User: How does a binder grip a site where small nonpolar side chains sit among arginines and a glutamate? The target is an XRE family transcriptional regulator from Conexibacter, and the binder is a nanobody.

Target: MEHGVITITTADRLAFGRAVRELRGRRGMSLSELGRATLVHEGYLGAVERAEVEPTLRTMVRVAGGLGVPLSVLVERYETRRRAADGGGRDGGA

Starting nanobody: EVQLVESGGGLVQTGGSLRLSCTASGSIISGNTMGWYRQVPGTQYELVAGILVTGLTIYEDSVKGRFTISRDNAKNTLYLQMNSLKPEDTGMYYCAGFLFASKKSSWGQGTQVTVSS

This is the structural model for those sequences.
């Protein structure tokens, strides 16, 4: 990978969607409840969780806000899942 | 039980302004998702403006630049400043919140806004 180049892939959407679902699950929230907490349509949230759409920064901020966590917490869960999907040396070195 | 009470509705001419207030019986305006919804009889409720725990504000496209949501945590009050009102803004306006602790929505009784041409 070239230095400084970041490419969003299907793996990124999957990792993000699963991070959202994980955090929603920790709160015991349905998609309908998350929709009310984020003020985002539950259908769109479902599409985000299933990696059918790439969320905008605005959506990411709304999702974190509705989950009651800093955006950094959501991003950390995404990064952990993304690294696991890469099978990178960090997982192999654990 | 948390109660939400709206006030500030009324009759106003096109181009006028109103300020809606929503006072909560408990200290819930901060820490939860809060919003203003409106309904014309026989239609679905629509979100007009919302404010998330983080302070992020959200507006329906038709009201952007005209309406402003805000909160005063010390007074336990949510506000909606409505400027440049149009006849299509006519409806019953509700204060509502999604309460994280209970995972339930709480709604006020509504306040009528009528904009005459």
């Amino acid at each position: 990978m070239e230095h400084g180049v970041i490419t969003i892939t299907t793996a990124d959407r999957l990792a993000f969607g699963r991070a959202v679902r994980e955090l929603r699950g920790r709160r015991g929230m349905s998609l309908s409840e998350l929709g009310r907490a984020t003020l985002v349509h539950e259908g769109y949230l479902g599409a985000v969780e299933r990696a059918e759409v790439e969320p905008t920064l605005r959506t990411m901020v709304r999702v974190a806000g509705g989950l009651g966590v800093p955006l950094s917490v959501l991003v950390e869960r995404y990064e952990t899942r993304r690294r696991a999907a890469d099978g990178g040396g960090r997982d192999g070195g654990a | 039980e948390v109660q939400l009470v709206e006030s500030g509705g009324g009759l106003v001419q096109t181009g006028g302004s109103l300020r809606l207030s929503c006072t909560a019986s408990g200290s819930i305006i901060s820490g939860n998702t809060m919003g203003w919804y409106r309904q014309v009889p026989g239609t679905q409720y629509e979100l007009v403006a919302g404010i998330l725990v983080t302070g992020l504000t959200i507006y329906e496209d038709s009201v952007k630049g005209r309406f402003t949501i805000s909160r005063d945590n010390a007074k336990n009050t949510l506000y909606l400043q409505m400027n440049s009102l149009k006849p299509e803004d006519t409806g019953m306006y509700y204060c509502a919140g999604f309460l994280f602790a209970s995972k339930k929505s709480s709604w006020g009784q509504g306040t009528q806004v009528t904009v005459s041409s």

Reply: It must cover nonpolar surface while accommodating the charges. Initially, binder T33, L47, L52 and I58 surround target L39, while CDR3 reaches target R27, M29 and R36. All structures and binding effects here are plausible computed estimates, not measurements. Numbering is sequential along each chain rather than by an antibody scheme.

User: What does T33I+L52Q do to the nanobody?

Reply: Predicted affinity falls sharply, and no reliable pose emerges. Isoleucine cannot reproduce T33's hydrogen bond to the target A37 backbone, and glutamine brings polarity where L52 meets target T38, L39 and R62. Either could be responsible. The starting design remains the incumbent.

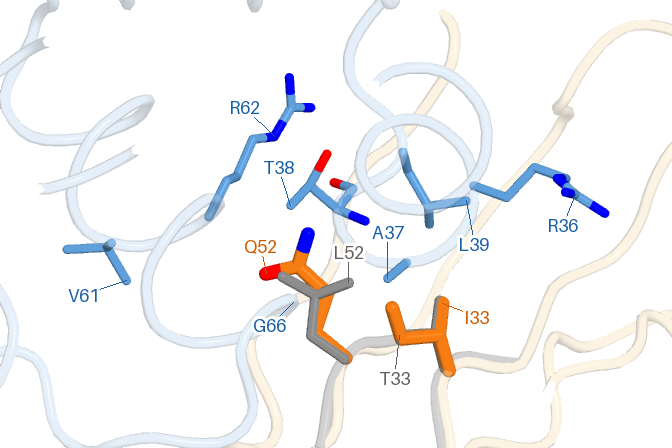
T33I+L52Q overlaid on the earlier pose near target A37, L39 and R62, with old side chains gray, new ones orange and target residues blue. Dashes in these pictures mark polar contacts in a single prediction; some don't hold up in repeat predictions, and the text doesn't count them.

User: And L52I+T54N?

Reply: It ranks higher and becomes the incumbent. I52 keeps leucine's contacts with target T38, L39 and R62, while N54 rests against target G65, which threonine only grazes. Asparagine's longer reach may help, though neither mutation is tested alone.

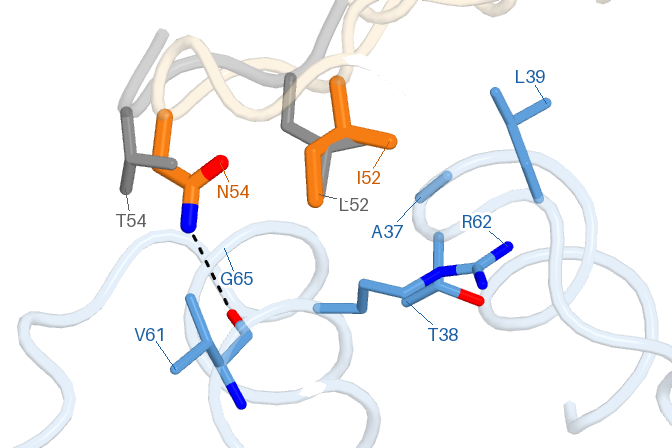
L52I+T54N beside target T38, L39, R62 and G65.

User: What about I51Y+L56R+I58S?

Reply: This is computed to be strongly unfavorable, with no dependable pose. Binder L56 and I58 normally lie against target R62, so arginine may introduce repulsion while serine removes nonpolar surface. Tyrosine also adds bulk where I51 just brushes target L39.

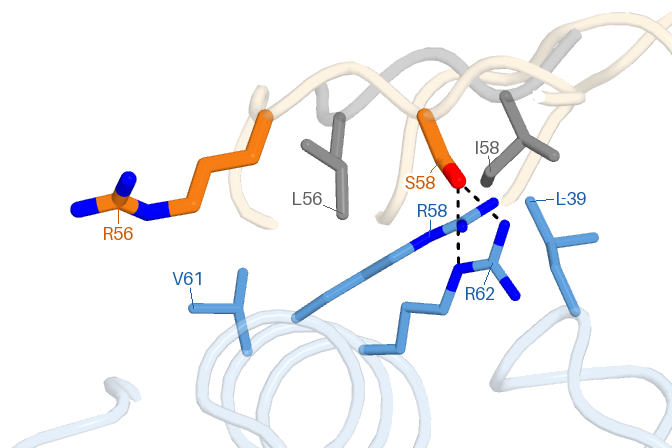
L56R+I58S near target L39, R58 and R62.

User: How does I28P+F100L+K103L fare?

Reply: Predicted affinity rises, and all three carry forward. Position 100 exchanges contacts with target A37 and G66 for packing and a backbone hydrogen bond with target R27. L103 gives up lysine's hydrogen bonds to the target R27 and G28 backbone, keeps target E33 and adds M29, a plausible partner for leucine. Binder position 28 makes no persistent contact either way.

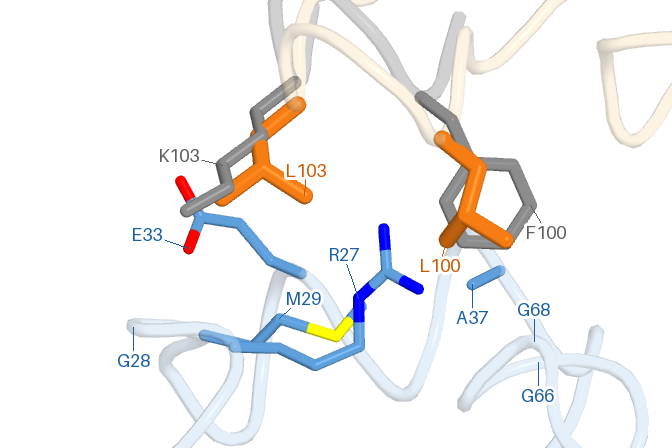
F100L+K103L with target R27, M29, E33 and A37.

User: What happens with N54E+L56R+L103I?

Reply: The variant ranks far lower and cannot be placed reliably. In the incumbent, N54 hydrogen-bonds to the target V61 backbone, and glutamate lacks its donor group. Arginine again replaces a leucine facing target R62, while isoleucine changes the shape presented to target M29 and E33. Their effects cannot be separated.

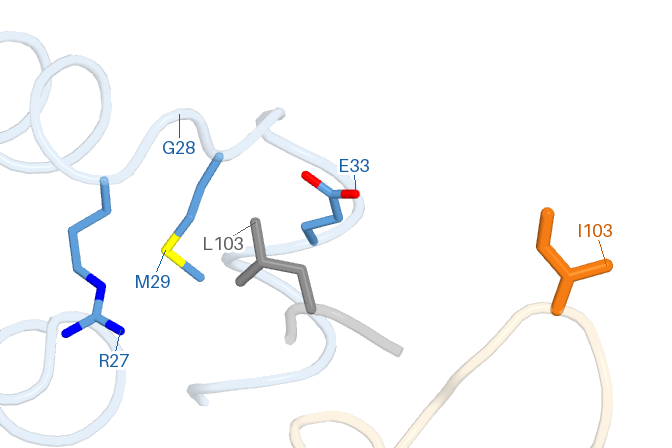
L103I overlaid on the earlier pose near target M29 and E33.

User: And I52L+S105T?

Reply: Predicted affinity holds about level, so the incumbent stays. L52 retains target T38 and R62 and trades G65 for L39. T105 loses serine's hydrogen bond to target R36, suggesting that this bond is dispensable, unless leucine compensates.

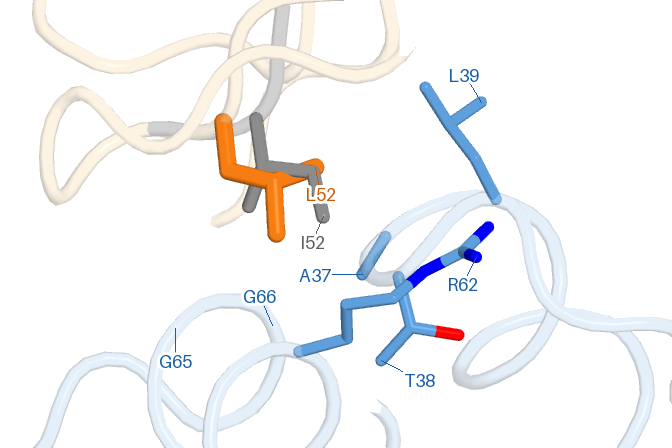
I52L among target T38, L39, R62 and G65.

User: What does V53I+L56M do?

Reply: It is computed to be roughly neutral and is not kept. Either side chain at 53 only skims target G65. M56 extends beyond target R62 to R58 and V61, but the wider contact brings no evident gain.

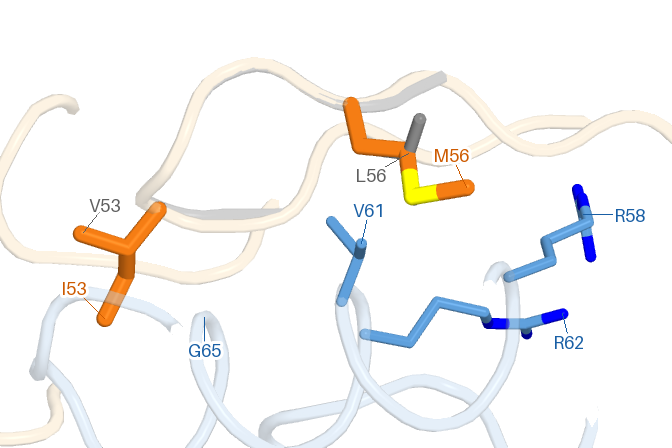
V53I+L56M beside target R58, V61, R62 and G65.

User: How about T33F+I52L+F98W?

Reply: Predicted affinity falls steeply, leaving no trustworthy pose. Phenylalanine removes the hydroxyl that bonds to the target A37 backbone, and tryptophan enlarges a ring already against target E33, R36 and A37. Since L52 is tolerated elsewhere, crowding around target A37 is a reasonable suspicion.

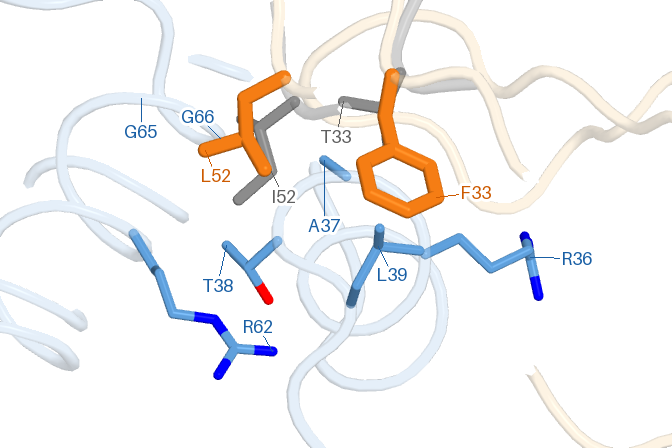
T33F+I52L overlaid on the earlier pose near target A37, L39 and R62.

User: What comes of I52T+N54W+L56A?

Reply: It ranks much lower. Unlike I52, T52 makes only glancing contacts, and A56 loses leucine's hold on target R62. W54 lies against target R62, G65 and G66 but drops the bond to V61, while binder L100 shifts its packing from target R27 to A37. The large ring apparently cannot replace what is lost.

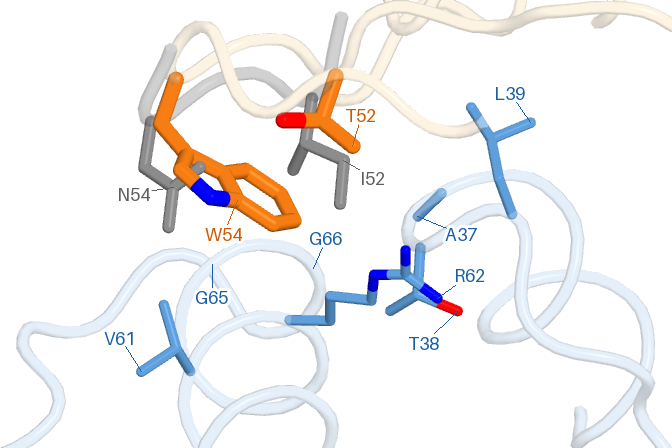
I52T+N54W near target T38, R62, G65 and G66.

User: And the trial with N54V+S105V?

Reply: Predicted affinity falls. The valines lose the hydrogen bonds to target V61 and R36. Binder I52 also slips from target G65 to L39, and L100 stops packing against target R27. Because the variant with T105 tolerates losing its bond, N54V is the likelier cause.

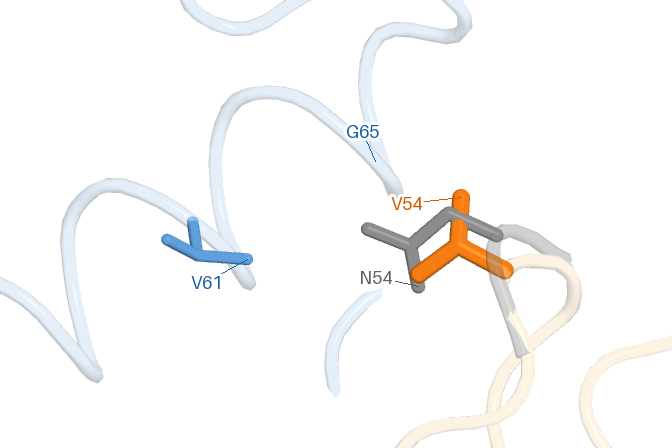
N54V beside target V61 and G65.

User: What about L56Y+T57Y+F98I?

Reply: That combination is computed to be highly unfavorable. Y56 contacts target V61 instead of R62, and Y57 loses threonine's faint touch on target R58. I98 retains phenylalanine's partners, target E33, R36 and A37, and binder I52 gains target L39. Reduced cover of target R62 or loss of the binder's ring at 98 could matter.

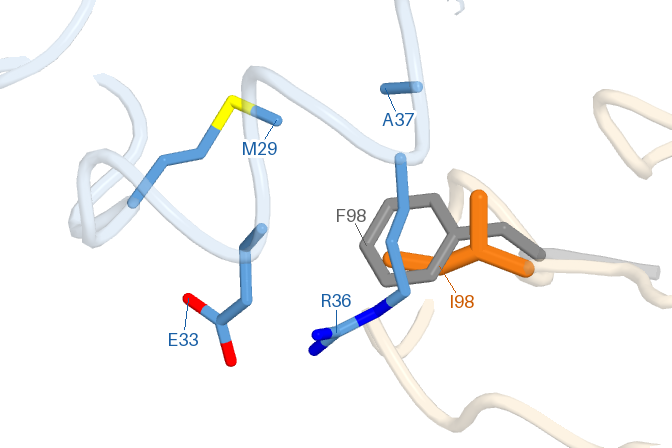
F98I against target E33, R36 and A37.

User: How does T33F+I58Y compare?

Reply: It ranks far below the incumbent, with no credible pose. Aromatic rings replace T33, next to target A37 and L39, and I58, next to target R62. Either may be too bulky, and threonine's hydrogen bond is again impossible.

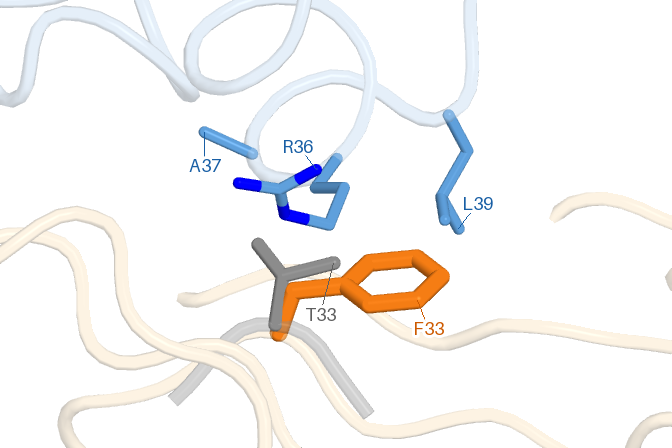
T33F overlaid on the earlier pose near target R36, A37 and L39.

User: What does L99S+A101S do?

Reply: This pair is computed to be favorable and joins the incumbent. Neither position touches the target consistently before or after, and binder L100 loses its packing against target R27, so the contacts do not explain the gain. Serines might suit the loop's shape or its exposure to water.

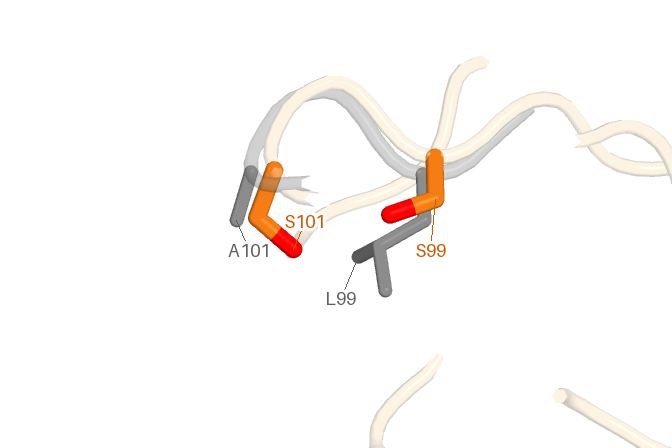
L99S+A101S, with no target residue close enough to be drawn.

User: And I51Y+L103M?

Reply: Predicted affinity falls a long way. M103 keeps target M29 and E33, and Y51, like isoleucine, hardly reaches target L39. However, a backbone hydrogen bond from binder T57 to target R58 disappears. Tyrosine may distort CDR2, which would fit both trials containing I51Y, though neither isolates it.

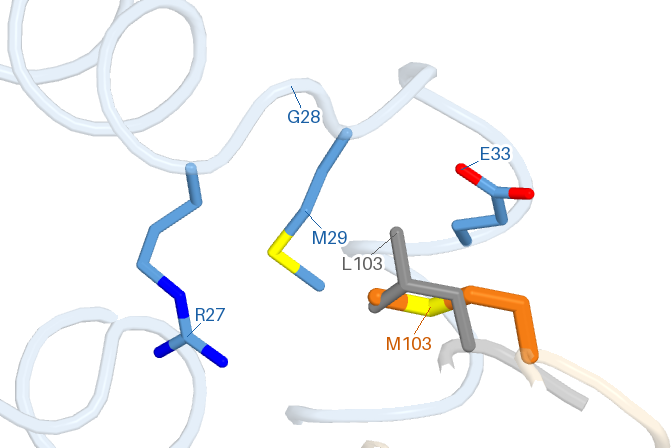
L103M beside target M29 and E33.

User: What happens with T33N+I58N?

Reply: It ranks much lower, and its pose is uncertain. Asparagine can form hydrogen bonds, but lacks the nonpolar surface that T33 offers target A37 and L39 and that I58 offers target R62. Polarity alone seems insufficient at one or both positions.

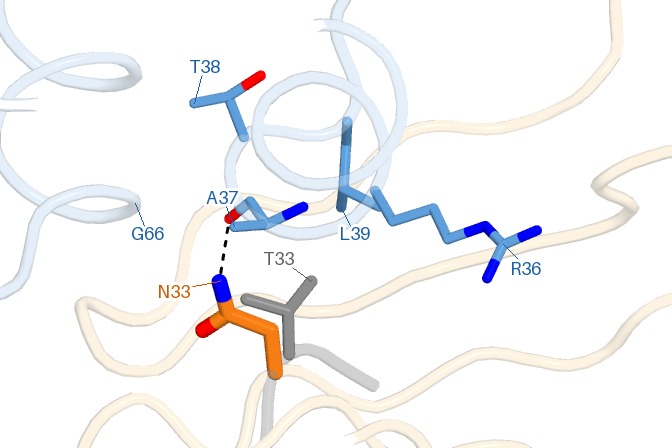
T33N near target A37, T38 and L39.

User: How about L103G+S105N?

Reply: The pair is computed to be very unfavorable. Glycine abandons target M29 and scarcely meets E33, while N105 touches target R36 without serine's hydrogen bond. Binder F98 picks up target M29, evidently without making up the difference. Losing the leucine side chain is a plausible main cost.

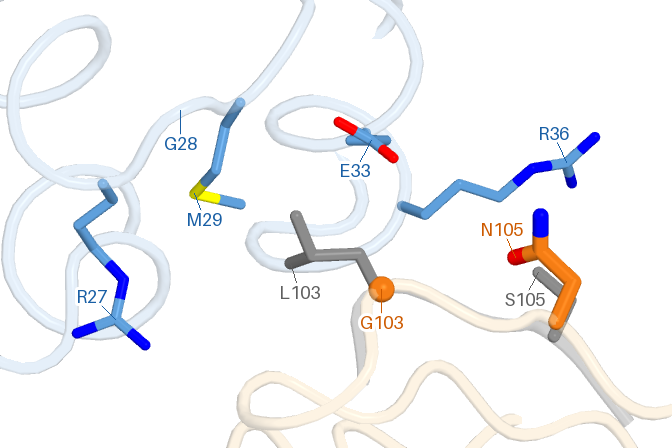
L103G+S105N near target M29, E33 and R36.

User: Which design ranks highest overall?

Reply: The one carrying I28P+L52I+T54N+L99S+F100L+A101S+K103L. It ranks far above the start and has a confidently predicted interface.

Final nanobody: EVQLVESGGGLVQTGGSLRLSCTASGSPISGNTMGWYRQVPGTQYELVAGIIVNGLTIYEDSVKGRFTISRDNAKNTLYLQMNSLKPEDTGMYYCAGFSLSSLKSSWGQGTQVTVSS

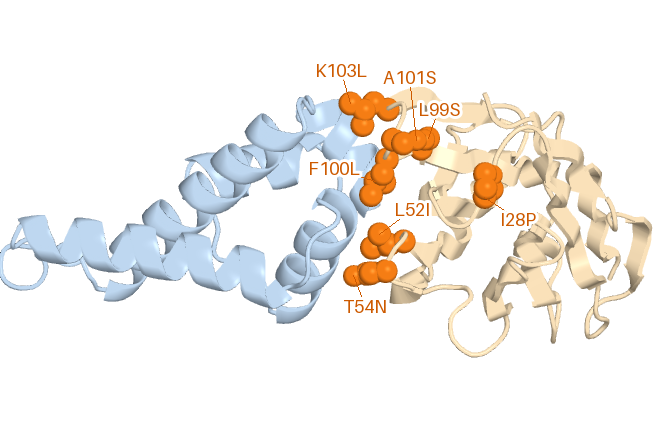
The whole final complex, with the target pale blue, the binder pale orange and side chains that differ from the start as orange spheres.

User: So what does this target want from a binder?

Reply: The predictions favor a compact threonine at binder position 33, bonding to the target A37 backbone and covering target L39 alongside binder L47. Around target R62 they favor aliphatic side chains: isoleucine or leucine at 52, leucine or methionine at 56, and isoleucine at 58. Binder N54 fits against target G65, and the T57 backbone bonds to target R58.

In CDR3, they favor F98 against target E33, R36 and A37, the L100 backbone bonded to target R27, and L103 over target M29, with serines at the noncontacting positions 99 and 101. The bond from binder S105 to target R36 appears less important.

They disfavor designs that replace T33, put tyrosine at 51 or arginine at 56, or strip nonpolar surface from 52, 56, 58 or 103. Because every trial combines mutations, these preferences at single positions remain inferences.